# Designing a minibinder for a sea anemone Sushi domain

A surface made mostly of loops poses an awkward chemical problem: a binder must cover exposed hydrophobic side chains while satisfying the charges and backbone groups between them. Here that surface belonged to a Sushi domain-containing protein from Nematostella vectensis, and the binder had three helices and 63 residues. All structures and binding effects were computed rather than measured.

Target sequence: MACGVLASASKASPVPYKDVKCKQYPPPAHGQIVCERRDSSKDVHCRVSCNLYYDFEFLAAPDYICSDLDGKWSTQPAALTLPWPNCKIYTRGEPVP

Starting binder: QNVSEEEKEEVLSLIRRPTETREQDEEIERLLAAMDSPIAQIYLPLFRQFIARRRAKAAALHQ

Here is the predicted structure of the unmutated complex.
Amino acid sequence: MACGVLASASKASPVPYKDVKCKQYPPPAHGQIVCERRDSSKDVHCRVSCNLYYDFEFLAAPDYICSDLDGKWSTQPAALTLPWPNCKIYTRGEPVP
Amino acid sequence: QNVSEEEKEEVLSLIRRPTETREQDEEIERLLAAMDSPIAQIYLPLFRQFIARRRAKAAALHQ
């Protein structure tokens, strides 16, 4: 609880995921997707993350971009996997038998 | 020539591979680094950040 609100000064306009115009893939299992519009651009930028004790099954893009112009997802860096991975328990850095 | 497209698909198939252990993560990193490919070099730093985060999360669970 100590890390409640991050004191970010950056100008960002939150976009509820349900309002994102691109295909509505489910948010990551055991995780979340948070989207925002930066500037006045037609692009929405989304980031995925996992709950405590979870991590992604494979590399997630740092930035998922939805274009209002064509309704299509892209990633930065380009060509990473769509949709984003789900989260699974990744404990101790070791396999669980 | 379309050699770069085939190399791109190979790189992407490696970084898309699900992994559960540090050894699996390190094997993918080693393969990417050994490819001597400009395409692999685009994604290698990102993959390294990913596996470093996983290692940090695992260490925090031991705390």

Each step swapped binder residues in the reference, meaning the best design so far.

## Step 1

Arg16Gln, Glu20Lys, Phe50Met and Arg54His came together. On the target, the binder's Arg16 had grazed Phe58 and Thr81, its Glu20 had paired with Lys88, its Phe50 had covered Phe58 and Leu59, and its Arg54 had contacted Asp55, Tyr90 and the Phe56 backbone.

With these swaps, the target was predicted to be held more weakly. No reliable pose emerged to explain why, and the start remained the reference.

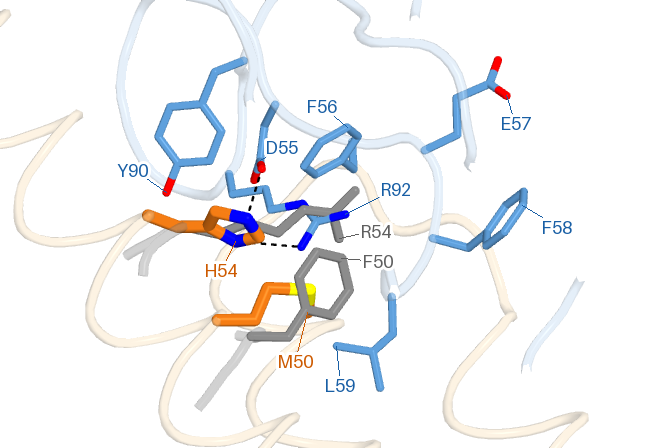
Arg54His and Phe50Met near target Asp55, Phe58 and Leu59, with old side chains gray, new ones orange and target residues blue. The close-ups each come from a single predicted structure, whose polar contacts are dashed; a bond that most other predictions lack is treated as absent in the text.

## Step 2

Ile15Val shortened a side chain resting on target Leu59, and Glu20Gln neutralized the salt-bridge partner of target Lys88.

Per the model, the pair probably boosted affinity, and it was carried forward. Both new residues made only glancing contacts, which left the gain unexplained but suggested that the salt bridge was dispensable.

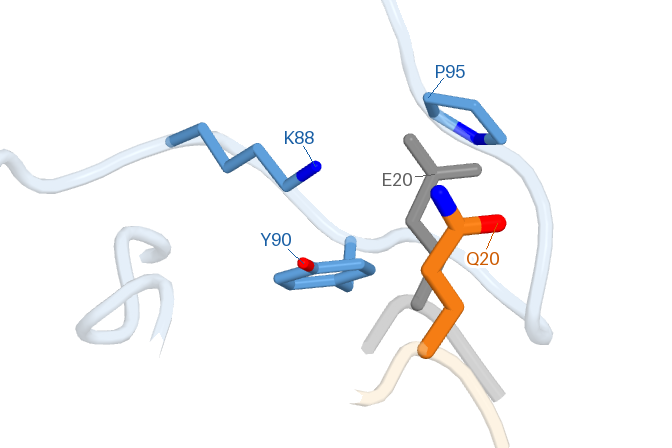
Glu20Gln beside target Lys88, Tyr90 and Pro95.

## Step 3

Pro18Tyr replaced a loop proline skimming target Glu57 and Phe58. Tyr43Phe altered a residue that lay against target Pro77 and Leu80 and hydrogen-bonded to the Ala78 backbone.

Predicted binding was far worse than the reference's, with no dependable pose. Lost loop rigidity or the missing hydroxyl may have contributed.

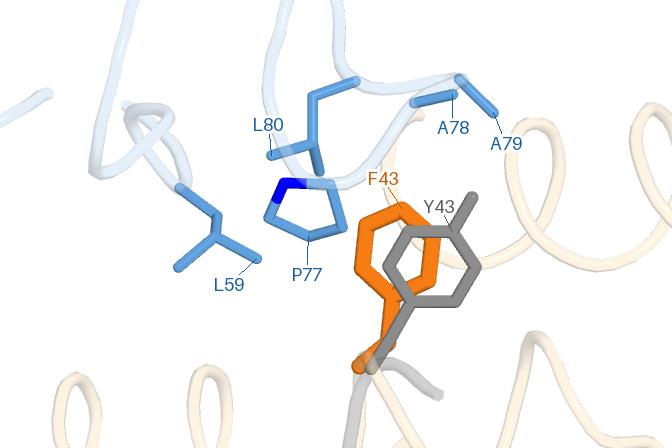
Tyr43Phe near target Pro77, Ala78 and Leu80.

## Step 4

Phe50Met replaced the ring over target Phe58 and Leu59. Lys57Tyr replaced a lysine that bonded to the target's Tyr54 backbone and paired with its Asp55.

The target was expected to be held about equally tightly, so the reference stood. Methionine retained target Leu59, while tyrosine kept the backbone bond and leaned on target Tyr53 and Tyr54. Binder Arg54 took over the salt bridge, perhaps compensating.

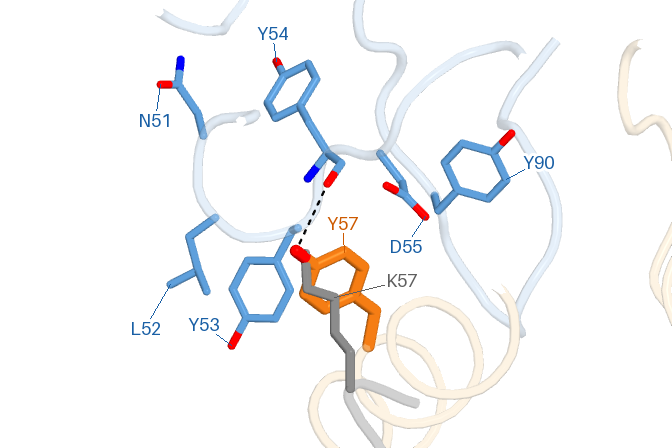
Lys57Tyr alongside target Tyr53, Tyr54 and Asp55.

## Step 5

Arg16Met removed a hydrogen bond to the target's Ala79 backbone, and Pro18Asn changed the proline near target Glu57 and Phe58.

Per the model, this probably lowered affinity sharply. Methionine settled against target Phe58 and Thr81, and asparagine brushed target Glu57 and Lys88. Added packing apparently could not offset losing the bond, the proline's stiffness, or both.

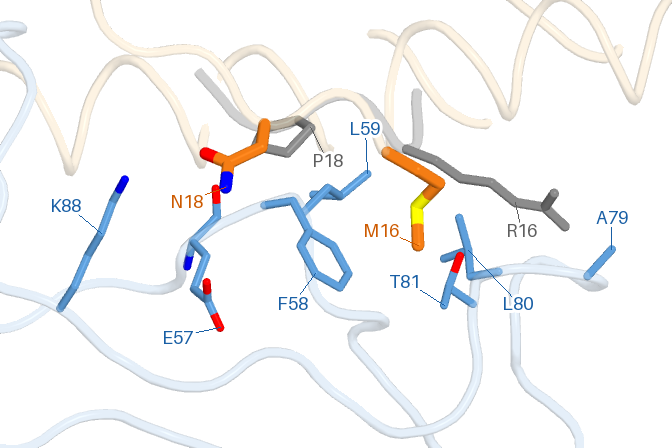
Arg16Met and Pro18Asn near target Glu57, Phe58, Ala79 and Thr81.

## Step 6

Arg16Lys kept the charge of the residue bonded to target Ala79, while Pro18Tyr enlarged the one beside target Glu57 and Phe58.

Computed binding fell far below the reference's, and the pose was uncertain. Positive charge at position 16 was evidently not enough for this pair.

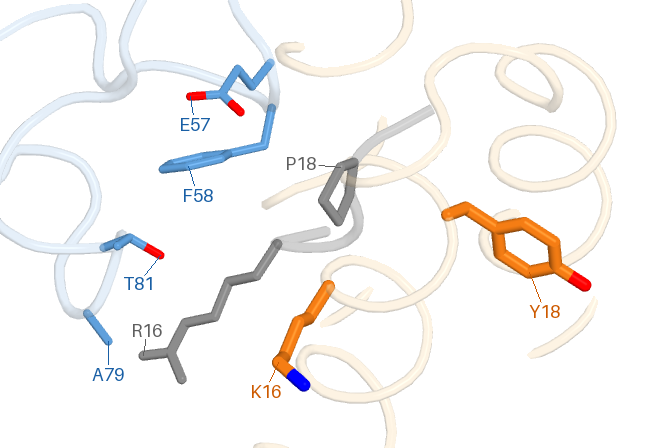
Arg16Lys and Pro18Tyr laid onto the reference pose, near target Glu57, Phe58 and Ala79.

## Step 7

Arg16Tyr replaced the partner of target Ala79, and Leu46Met changed a leucine nestled among target Leu59, Pro62 and Pro77.

The target was predicted to be held much more weakly. Without a trustworthy pose, a lost hydrogen bond could not be distinguished from a poorer hydrophobic fit.

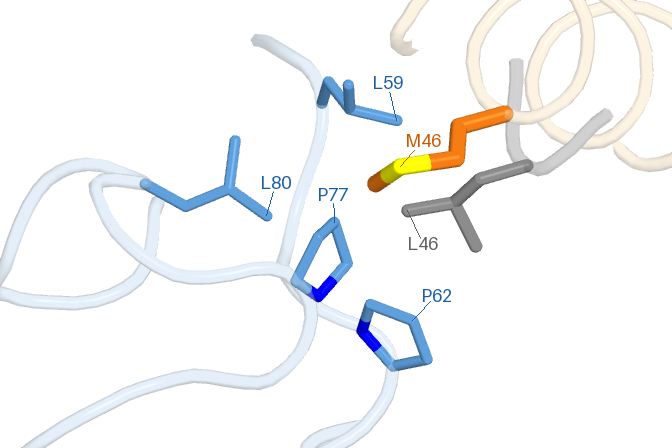
Leu46Met among target Leu59, Pro62 and Pro77.

## Step 8

Leu12Asp and Arg17Phe changed residues resting on target Ala79 and grazing target Phe58, respectively. Tyr43His and Lys57Ile changed those bonded to the target backbone at Ala78 and Tyr54.

Per the model, affinity probably dropped steeply, and no clear pose formed. Placing a carboxylate at a nonpolar contact was one of several plausible costs.

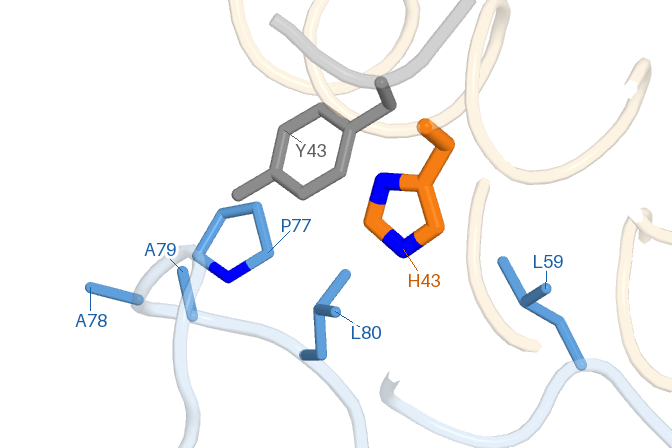
Tyr43His beside target Pro77, Ala78 and Leu80.

## Step 9

Val15Ala, Ile42Gly, Phe50Leu and Arg54Gln all shrank side chains. The originals' target contacts had included, in order, Leu59 (lightly), Pro77, Phe58 and the Phe56 backbone.

Modelled binding was much poorer than the reference's, with the binder's placement unresolved. Reduced packing, or glycine loosening the third helix, may have been responsible.

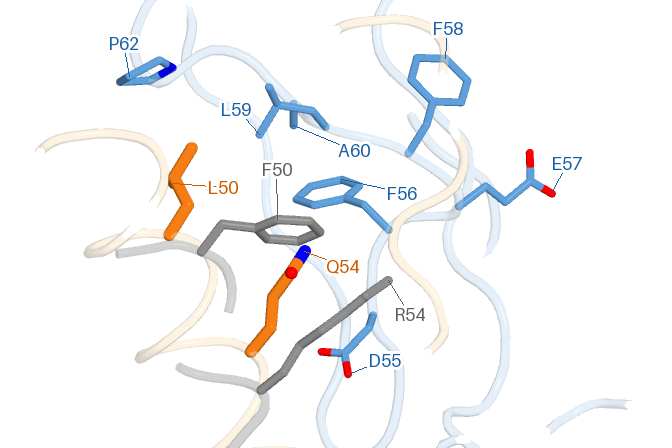
Arg54Gln and Phe50Leu near target Phe56, Phe58 and Leu59.

## Step 10

Arg17Phe and Thr19His put rings in the binder's first loop, where arginine had skimmed target Phe58 and threonine had skimmed target Glu57 and Tyr90.

The expected hold on the target became far weaker. No convincing pose was found; possibly the loop could not accommodate these rings.

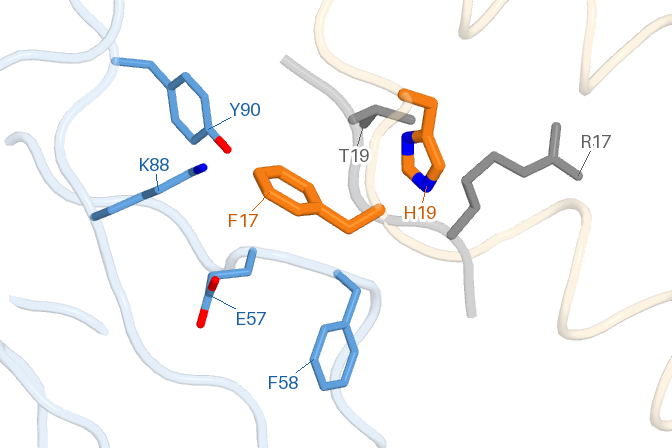
Thr19His and Arg17Phe laid onto the reference pose, beside target Glu57, Phe58 and Tyr90.

## Step 11

Arg17Met and Pro18Glu altered light contacts around target Phe58. Phe50Leu replaced the ring on target Phe58 and Leu59, and Arg54Ser replaced the partner of the target's Phe56 backbone.

Per the model, the set probably lowered affinity. Binder Glu18 sat against target Glu57, suggesting repulsion, and the backbone bond disappeared. Target Arg92 gained contacts with binder Thr19, Asp25, Leu50 and Ser54, apparently without making up the difference.

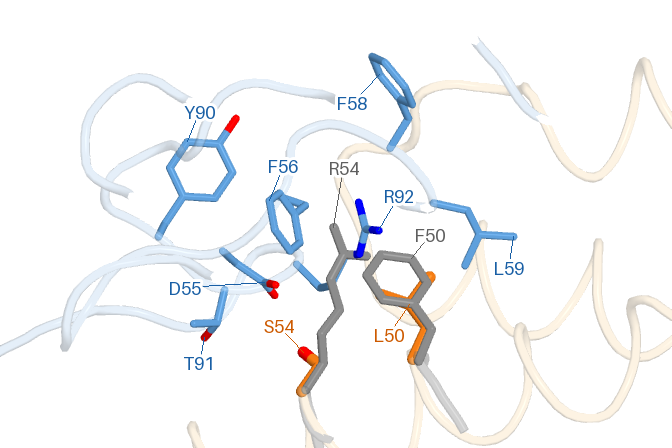
Arg54Ser and Phe50Leu near target Phe56, Leu59 and Arg92.

## Step 12

Gln49Glu changed a residue with no lasting target contact, and Phe50Met again replaced the ring on target Phe58 and Leu59.

Predicted binding was better than the reference's, and both swaps were kept. Methionine lay on target Leu59, while glutamate stayed unengaged. Binder Arg22 and Arg54 gained backbone hydrogen bonds with target Glu94 and Gly93, hinting that the pair let the binder settle differently.

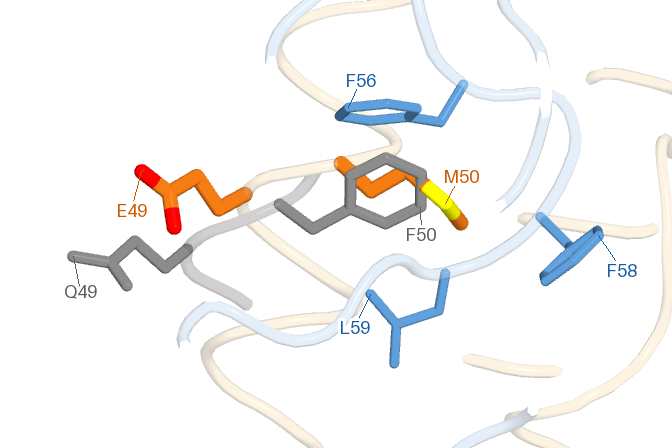
Phe50Met and Gln49Glu with target Phe56, Phe58 and Leu59.

## Step 13

Glu6Ala changed a residue lacking a steady target partner, and Arg16Gln shortened the one bonded to target Ala79.

With this pair, the target was predicted to be held far more weakly. Glutamine met target Phe58 and bonded to target Thr81, but the bonds to target Gly93 and Glu94 vanished. A shifted pose may have been costly, though binder Val15 gained a backbone bond with target Leu59.

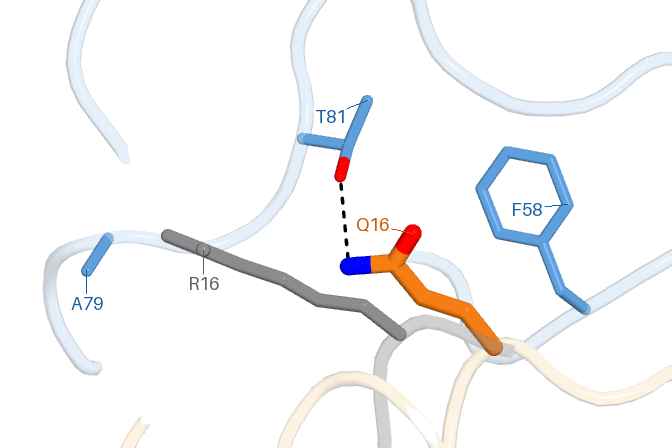
Arg16Gln among target Phe58, Ala79 and Thr81.

## Step 14

Tyr43Lys replaced the ring against target Pro77 and Leu80, while Ala60Glu changed a residue without a regular contact.

Per the model, affinity probably fell greatly. The pose was unreliable, but either new charge may have been ill suited to nearby nonpolar surface.

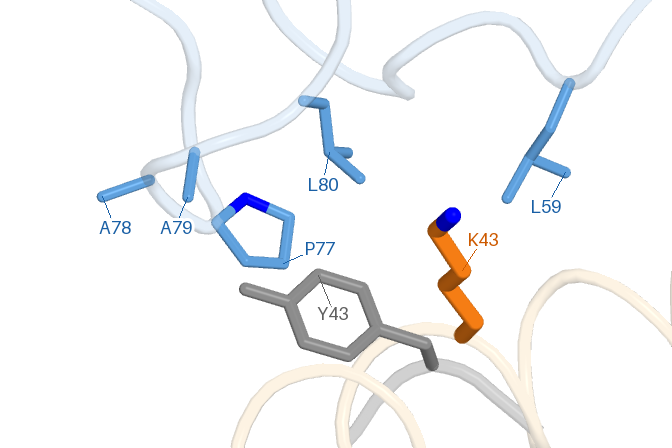
Tyr43Lys near target Pro77, Ala78 and Leu80.

## Step 15

Arg22Phe replaced a residue hydrogen-bonded to target Arg92 and Glu94. Glu26Asp, Ala40Thr and Ala60Leu changed positions without persistent contacts.

Computed binding surpassed the reference's, and all four swaps were adopted. Binder Phe22 rested on target Gly93, and binder Leu60 reached target Tyr53. Wider nonpolar coverage plausibly helped, although no swap was tested alone.

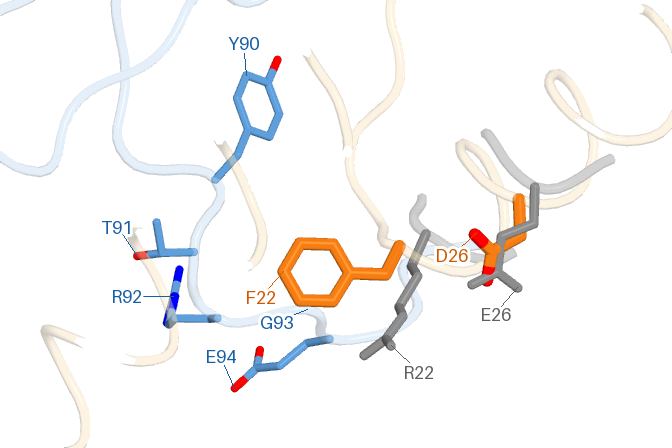
Arg22Phe and Glu26Asp by target Arg92, Gly93 and Glu94.

## Step 16

Arg16Gln, Tyr43Phe and Arg54His changed residues bonded to the target backbone at Ala79, Ala78 and Phe56/Glu57, respectively. Gln20Ser changed one brushing target Tyr90 and Glu94.

The target was expected to be held about as tightly, and the reference stayed. Phenylalanine preserved the ring packing, and histidine kept the bond to target Phe56. Glutamine bonded to target Thr81, and serine to target Lys88 and Thr91, perhaps balancing the bonds lost.

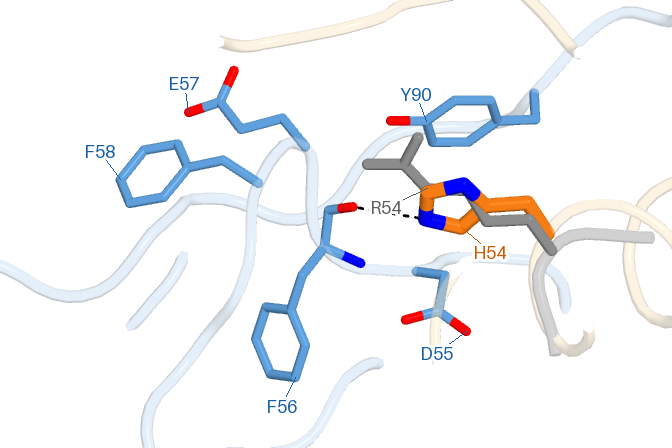
Arg54His beside target Asp55, Phe56 and Tyr90.

## The resulting design

The best design came from step 15 and was predicted to bind far better than the start, with a confidently modelled interface. It carried Ile15Val, Glu20Gln, Arg22Phe, Glu26Asp, Ala40Thr, Gln49Glu, Phe50Met and Ala60Leu.

Final binder: QNVSEEEKEEVLSLVRRPTQTFEQDDEIERLLAAMDSPITQIYLPLFREMIARRRAKAALLHQ

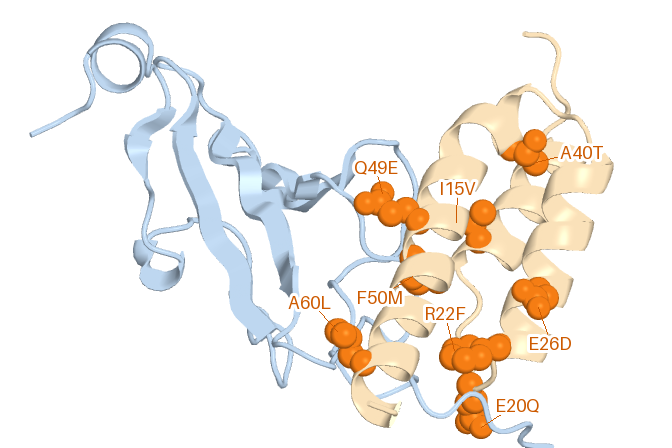
The final complex, with the target pale blue, the binder pale orange and side chains differing from the start as orange spheres.

## What this target wanted

The predictions favored an interface carried by the binder's third helix. Its Ile42, Tyr43, Leu46 and Met50 supplied hydrophobic or aromatic cover for target Phe58, Leu59, Pro62, Pro77 and Leu80. Its basic Arg53, Arg54 and Lys57 engaged target Asp55 and the neighboring backbone, and its Leu60 and Leu61 covered target Tyr53. Elsewhere, binder Arg16 bonded to the target's Ala79 backbone, and binder Phe22 lay on target Gly93.

The predictions disfavored every variant that replaced binder Pro18, put phenylalanine at 17 or leucine at 50, or placed histidine or lysine at 43. Replacing binder Arg16 or Arg54 broke even only once, alongside new hydrogen bonds. Because swaps always came in groups, these patterns argued for caution at those positions without proving any single swap harmful.